# Side-chain substitutions in a minibinder against RelE

The target is the bacterial addiction module toxin RelE.

Target sequence: MLKIEKGTKYAVVYTKAFLRDFRRLDKSDRYDLQKLHTIIQQLADGEILDASPRHHRLHGDMQGFFECHIQGDWLLVYERREKELILVAQRTGTHSALFG

Starting binder sequence: MYVEEVDDFRLVVVMEELPDGKEIVSIFVAPRDNGPDDEDDDLVAEYPPDDVAEYRERLLRYARERAEERRRRQ

The two are predicted to dock like this:
Amino acid sequence: MLKIEKGTKYAVVYTKAFLRDFRRLDKSDRYDLQKLHTIIQQLADGEILDASPRHHRLHGDMQGFFECHIQGDWLLVYERREKELILVAQRTGTHSALFG
Amino acid sequence: MYVEEVDDFRLVVVMEELPDGKEIVSIFVAPRDNGPDDEDDDLVAEYPPDDVAEYRERLLRYARERAEERRRRQ
Repeated sequence: MLKIEKGTKYAVVYTKAFLRDFRRLDKSDRYDLQKLHTIIQQLADGEILDASPRHHRLHGDMQGFFECHIQGDWLLVYERREKELILVAQRTGTHSALFG
Repeated sequence: MYVEEVDDFRLVVVMEELPDGKEIVSIFVAPRDNGPDDEDDDLVAEYPPDDVAEYRERLLRYARERAEERRRRQ
């Protein structure tokens, strides 16, 4: 599921917190994880999602991270490090699960 | 699988062969003084074996920068 195509602009990194979030969503069986994979692939290819209404810059503890909506209230929190050329998947889940 | 320690970090490198015969390398990075590995360590998406050195370097740069950023905020 988390496999990313070879040759992306950004190398994809998953944090420990993201993997816990992912396993929780997978276990619930209420989420189409292929949609998450598609978004991660797009970001790793260097696509810009800021024309989407689902792209926001975060503040507080997650300052410097972005969020985008995968579907409905399901979010991906990520960071694209231009100097290191990596995409870091930080967290995923509903807004209340991540921020509540 | 092999393990190395770099600066304040431990890297675990795992080579796997997929059912279709392709090989992937996963690199996990964690603070050196953490306990034994678990499946919650950082996981890098599939790499071809001959690209491992580049991705390893990118991960180490990120890990160093993140640790430095956290120290500045405390």

All structures and binding effects described here, however plausible, are predictions and have not been measured.

## Trial 1: E65D

The substitution E65D shortens an acidic side chain in the binder's helix, where the glutamate only grazes target R81 and E84. The variant scores level with the starting design, which remains the running best. The aspartate lies near the like charge of target E84, and binder D40 gains contact with target A17. Side-chain length seems to matter little at this marginal position.

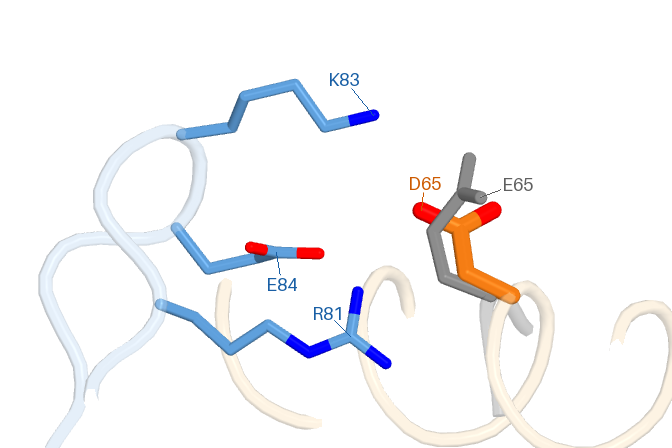
E65D beside target R81, K83 and E84, with the old side chain gray, the new one orange and target residues blue. These views use one predicted model apiece and draw its polar contacts as dashes; the text goes by what most predictions agree on, which may be fewer bonds.

## Trial 2: D40V

Binder D40, in a loop, lightly touches target T15 and R20. With D40V the modelled interaction gets weaker, and the substitution is dropped. Valine finds no lasting partner, perhaps because a branched hydrocarbon cannot offer the negative charge that suits a nearby arginine.

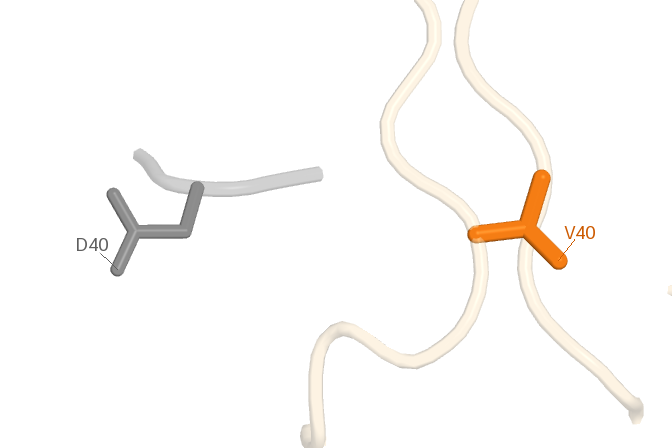
D40V, with no target residue near enough to draw.

## Trial 3: L18I, D40E and R66I

In the binder, L18 on the second strand brushes target K3, D40 brushes target T15 and R20, and helical R66 rests against target F65. Together, L18I, D40E and R66I give a poorer predicted binder and are discarded. I18 loses touch with the target, E40 only skims target A17 and R20, and I66 leaves F65 for a faint contact with target R81. Binder D51 gains contact with target K6. The lost packing against F65 may matter, but no single substitution can be blamed.

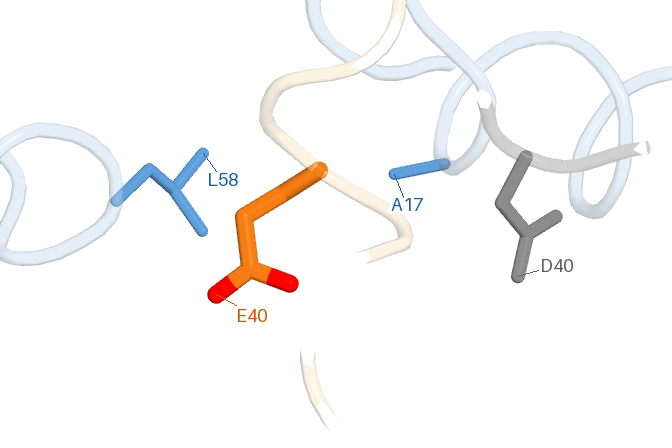
D40E with target A17 and L58.

## Trial 4: E17R, L18E and K22E

Binder E17 and L18 lie on the second strand and K22 on the third. Only L18 reaches the target, with a light touch on K3. The combination of E17R, L18E and K22E scores above the starting design and becomes the running best.

Both new glutamates form salt bridges with target K3, while R17 makes no regular contact. Elsewhere, binder D40 gains packing and a backbone hydrogen bond with target A17, and binder R61 settles against target E84. Placing acids beside a lysine plausibly helps, although the three substitutions share the credit.

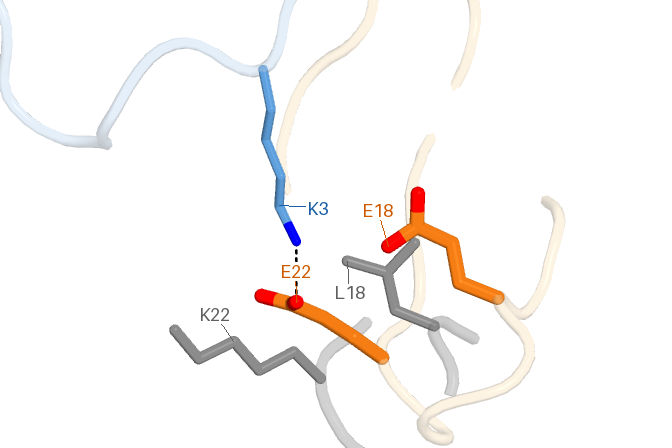
K22E and L18E with target K3.

## Trial 5: V44P

Binder V44, on the fourth strand, forms a backbone hydrogen bond with target Y14 and nestles against target K16 and L19. V44P is far less likely to bind, by the model, and is set aside. The variant cannot be placed reliably on the target. Proline lacks an amide hydrogen and restricts the backbone, so it probably disrupts the pairing between binder and target strands.

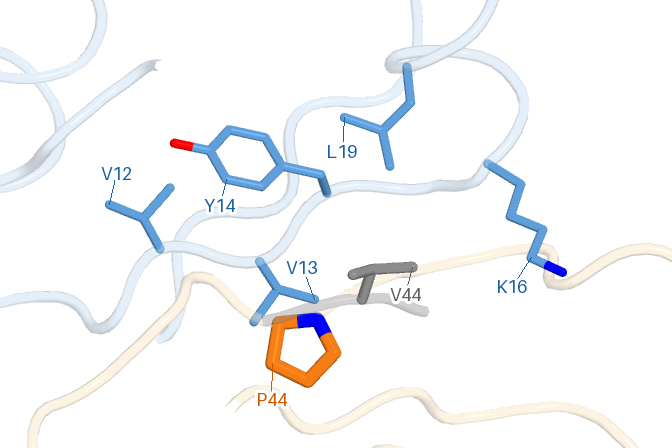
V44P with target V12, V13, Y14, K16 and L19.

## Trial 6: L59E

L59E puts an acid in the binder's helix where leucine lies against target V13. The substitution is computed to be highly unfavorable, and the running best stands. No dependable binding arrangement emerges. The likely cause is the cost of stripping water from a carboxylate and placing it against a nonpolar side chain.

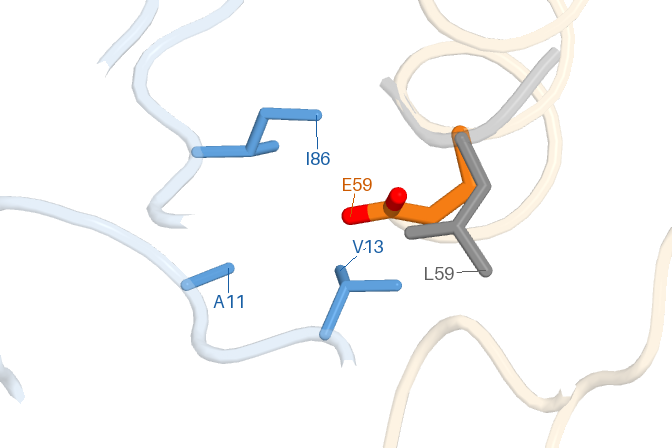
L59E with target A11, V13 and I86.

## Trial 7: E39R, L43S and R58H

The binder's loop residue E39 forms a salt bridge with target K16, and L43, on the fourth strand, contacts target V13. Its helical R58 hydrogen-bonds to the backbone of target L85 and lies along L85 and I86. With E39R, L43S and R58H, the variant scores far below the running best and is dropped.

Its position on the target is uncertain. Arginine could repel K16, serine offers V13 little nonpolar surface, and histidine may not reach the L85 backbone. Any or all of these could be responsible.

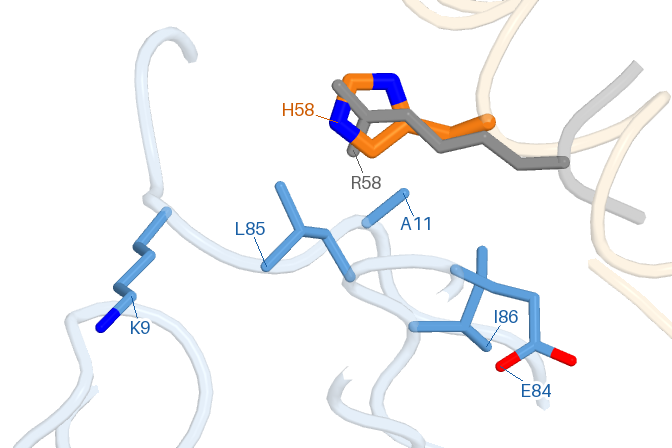
R58H with target K9, A11, E84, L85 and I86.

## Trial 8: D40R

In the running best, binder D40 makes backbone hydrogen bonds with target K16 and A17, sits against A17 and forms a salt bridge with target R20. Reversing its charge with D40R weakens the modelled interaction, so aspartate stays. The arginine keeps only a glancing contact with K16. A positive side chain is probably unwelcome near two basic target residues.

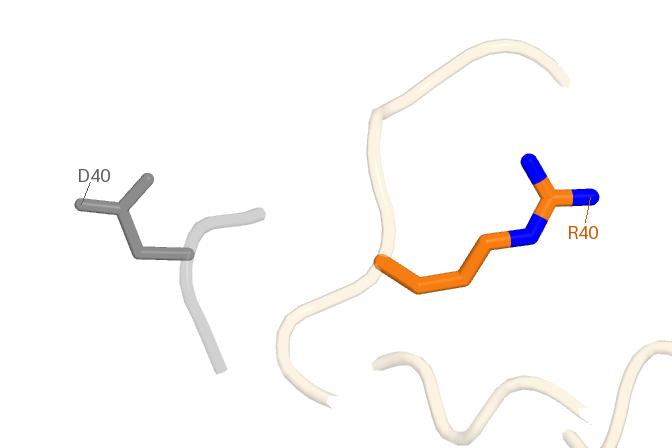
D40R, with no target residue within drawing range.

## Trial 9: D40I

D40I places a branched, nonpolar residue where the binder's aspartate engages target K16, A17 and R20. The result is a poorer predicted binder and is not kept. Isoleucine holds no consistent contact, and binder Y62 loses its hydrogen bond to target E79. The backbone bonds vanish along with the salt bridge, suggesting that the aspartate side chain helps position the loop.

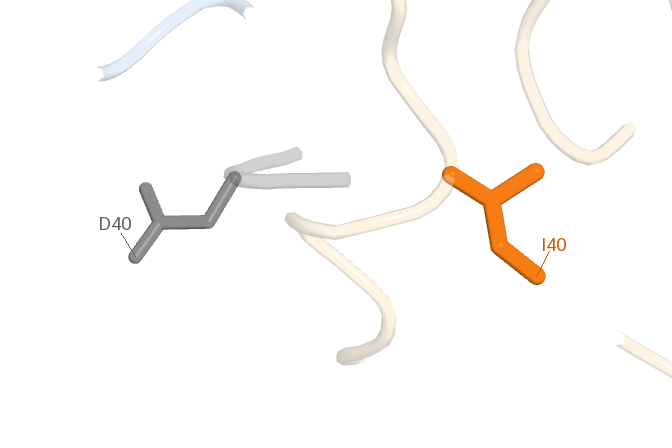
D40I, shown without target residues because none is close enough.

## Trial 10: D40E, R58D and Y62R

Binder D40 holds the loop against target K16, A17 and R20, while R58 meets target L85 and I86. One helical turn further on, binder Y62 hydrogen-bonds to target E79 and Q90 and fits against E79, R81, I86 and V88. Combining D40E, R58D and Y62R is computed to be very unfavorable, and none is retained.

The model finds no trustworthy placement. Aspartate at 58 cannot donate arginine's side-chain hydrogen bond, and arginine at 62 replaces an aromatic ring with a positive charge near target R81. These are plausible costs, but the trial cannot separate them from the effect of D40E.

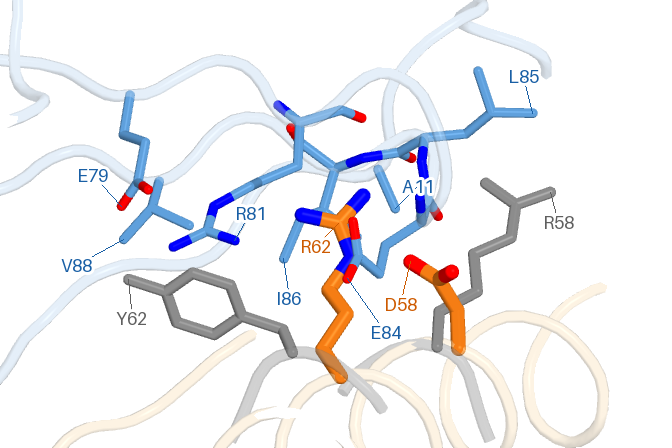
Y62R and R58D with target A11, E79, R81, E84, L85, I86 and V88.

## Trial 11: D40L

D40L replaces the binder's aspartate at target K16, A17 and R20 with a nonpolar side chain of similar shape. The variant scores below the running best and is discarded. Leucine makes no sustained contact. Binder Y47 loses its contacts with target A11 and V12, and binder Y62 its bond to target Q90, although binder R58 gains a bond to the target K9 backbone. Shape alone apparently cannot stand in for aspartate's charge and polarity.

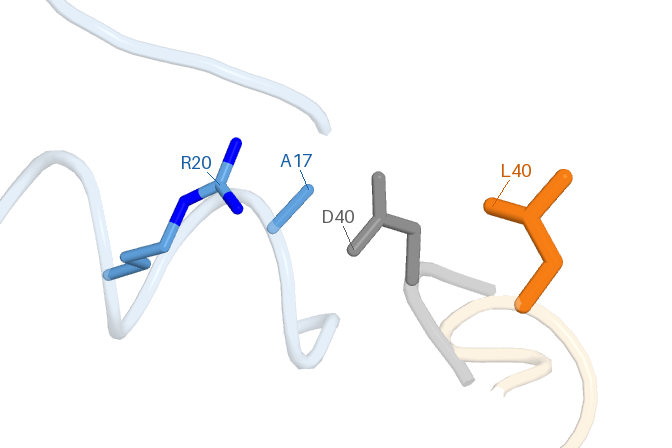
D40L with target A17 and R20.

## Trial 12: R66A

Binder R66 leans against target F65 while lying near the like charge of target R81. Trimming it with R66A makes the modelled interaction much weaker, so arginine stays.

Alanine no longer reaches the target. Binder D40 also loses its hold on target A17, and binder Y62 its bond to target E79. New contacts from binder I24 to target K3 and binder R58 to target K9 do not compensate. The long side chain's packing against F65 seems to outweigh any repulsion from R81.

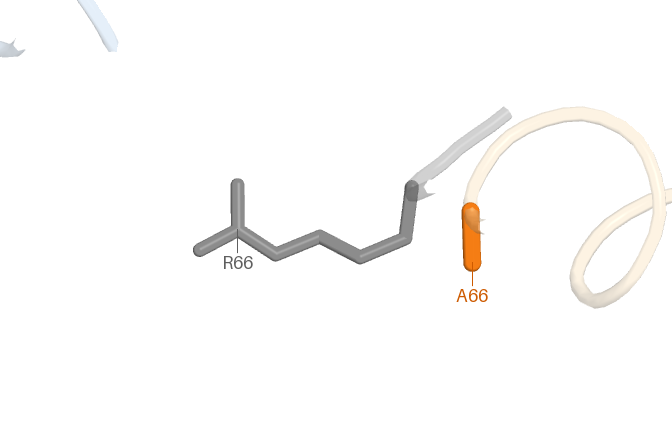
R66A, with no target residue near enough to appear.

## Trial 13: D42N, R66Q and R73F

The binder's loop residue D42 contacts target K16 and shares a backbone hydrogen bond with it. In the binder's helix, R66 meets target F65, and R73 skims target D61 and Q63. A variant carrying D42N, R66Q and R73F is less likely to bind, by the model, and is dropped.

N42 only brushes target Y14 and K16, Q66 grazes target R81, and F73 has no regular partner. Binder D40 loses target A17 and R20, while binder I24, D51 and Y55 pick up target K3, K6 and T8, respectively. A loosened loop and the lost F65 contact may both contribute.

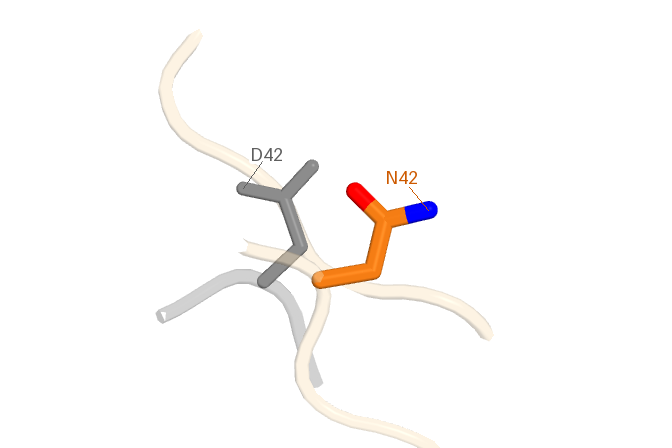
D42N, with no target residue close enough to show.

## Trial 14: L43Y, P48I and R61D

Binder L43 contacts target V13, the binder's loop residue P48 contacts target K6, and its helical R61 lies against target E84. Together, L43Y, P48I and R61D yield a far poorer predicted binder, leaving the running best unchanged.

The binder shifts on the target. Y43 now lies against target Y14 and L19 and forms a backbone bond with Y14. I48 still meets K6, but D61 scarcely reaches E84. Binder D51, Y55 and R58 gain contacts with target K6, T8 and K9, while binder D40 loses target A17 and R20. The bulky tyrosine may displace the strand, and D61 may repel E84, though neither is tested alone.

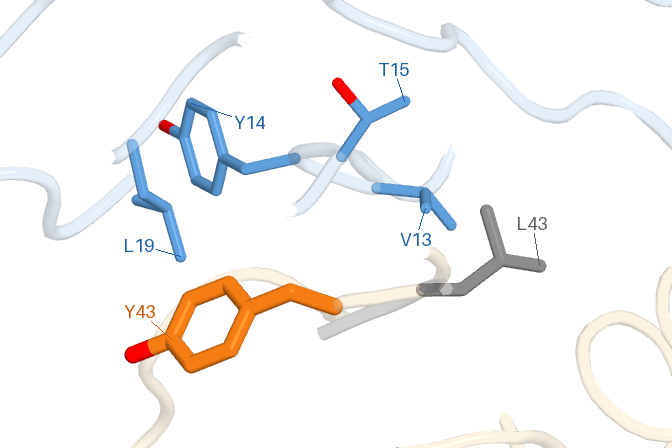
L43Y with target V13, Y14, T15 and L19.

## Trial 15: Y55V

Y55V shrinks a side chain in the binder's helix that rests on target A11. The modelled interaction gets stronger, and this variant becomes the running best.

Valine only just reaches A11. Binder R58 gains a hydrogen bond to the target K9 backbone but loses contact with target I86, and binder E22 loses its salt bridge to target K3. A smaller residue may let the helix settle more comfortably. The K9 bond is not a sufficient explanation, since it also appears in trials 11, 12 and 14.

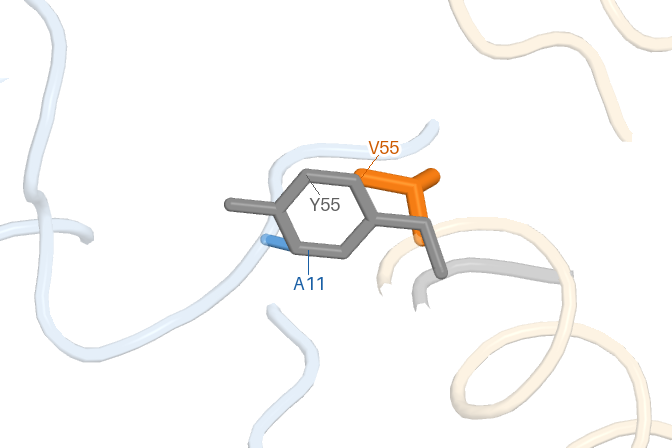
Y55V with target A11.

## Trial 16: N34R

Binder N34 sits in a loop and has no regular target contact. N34R is computed to be favorable and joins the running best. The arginine also stays clear of the target, but binder E39 regains a salt bridge with target K16. The effect may be indirect, with a positive charge steadying this acidic loop, though the contacts do not establish that.

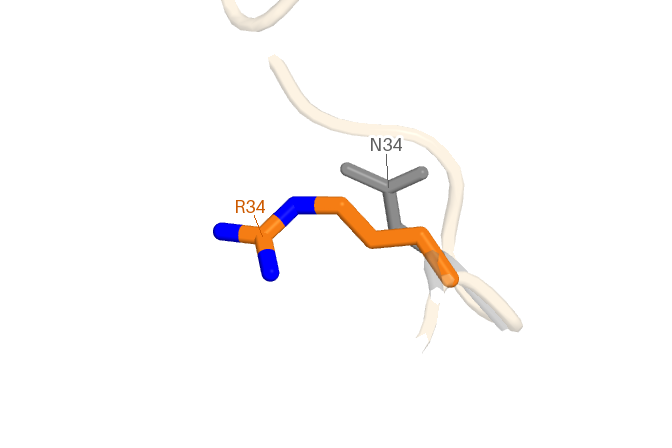
N34R, with no target residue in drawing range.

## Trial 17: R32L

R32L removes a charge from the same binder loop, at a position with no lasting target contact. Predicted binding is essentially unchanged, so R32 stays. Leucine likewise finds no partner. Binder R73 gains contact with target G60 and binder F28 loses contact with target K16, apparently to little net effect.

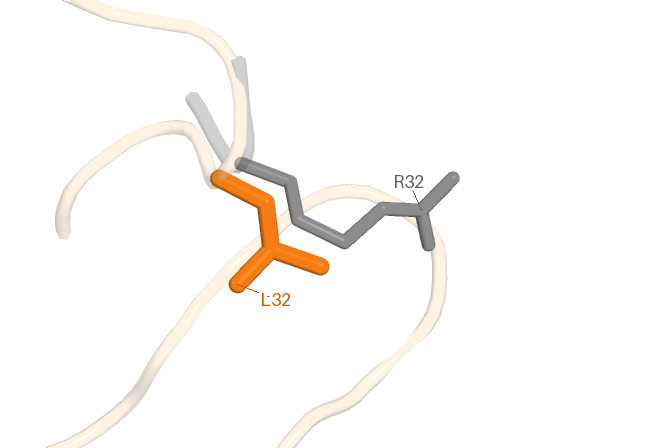
R32L, with no target residue close enough to draw.

## Trial 18: D8G

Binder D8 lies in another loop and does not engage the target. D8G scores about the same as the running best and is not adopted. Glycine makes no contact either, and binder F28 again leaves target K16, which suggests that this contact contributes little.

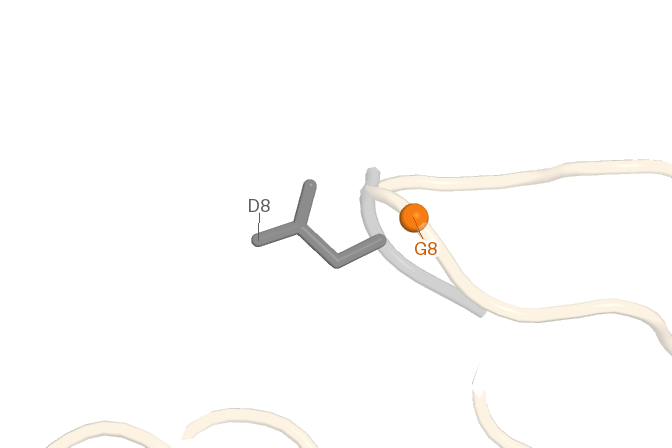
D8G, shown with no target residue nearby.

## Trial 19: Y2I

Binder Y2, on the first strand, has no consistent target partner. Y2I is computed to be roughly neutral, and the running best stands. Isoleucine also stays out of the interface, which probably explains the indifference.

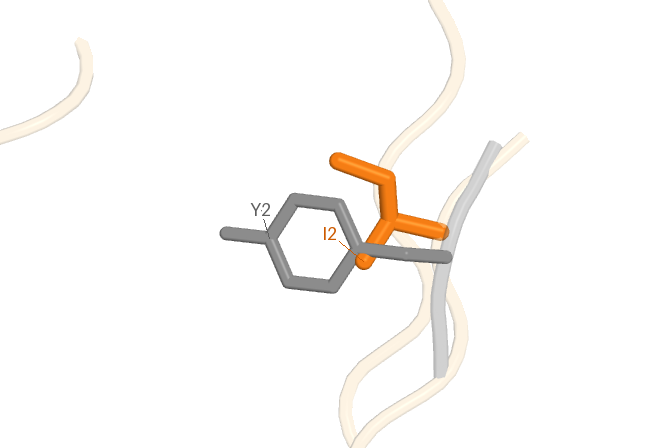
Y2I, with no target residue near enough to include.

## The resulting design

The overall best is the design from trial 16, carrying E17R, L18E, K22E, N34R and Y55V. It is a far better predicted binder than the starting design, and its interface is modelled with confidence. In this model, the salt bridge from binder E22 to target K3 is present again.

Final binder sequence: MYVEEVDDFRLVVVMEREPDGEEIVSIFVAPRDRGPDDEDDDLVAEYPPDDVAEVRERLLRYARERAEERRRRQ

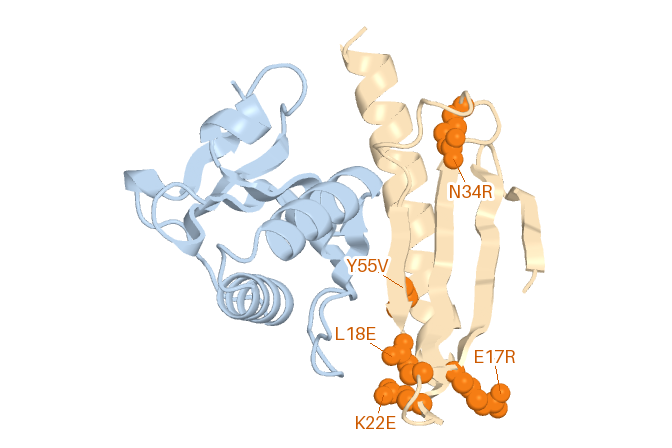
The whole final complex, with the target pale blue, the binder pale orange and side chains that differ from the start as orange spheres.

## What this target wants from a binder

The predictions favor a binder strand that pairs with the target backbone at Y14, with nonpolar side chains around it. Binder V44 provides the pairing, L43 and L59 cover target V13, and Y47 meets target A11 and V12. Proline at 44 and glutamate at 59 are each strongly disfavored.

Near target K16, A17 and R20, the predictions favor an acidic loop built from binder E39, D40 and D42. Aspartate at 40 outscores valine, isoleucine, leucine and arginine, while glutamate there appears only in unfavorable combinations. Acids facing target K3 and arginine at binder position 34 also feature in the best design, though the former are tested only within a group and the latter seems to act indirectly.

Along the binder's helix, the modelled interface uses R58 to reach the target backbone at K9 and L85, and the ring and hydroxyl of Y62 to engage target I86, V88, E79 and Q90. Binder E69 pairs with target R81. Position 66 favors arginine's long reach to target F65, whereas position 55 favors compact valine over tyrosine. The changes tried at binder positions 2, 8, 32 and 65 make little predicted difference. The main things to avoid are interrupting the paired strand, placing charge against target V13, and giving up D40 or R66.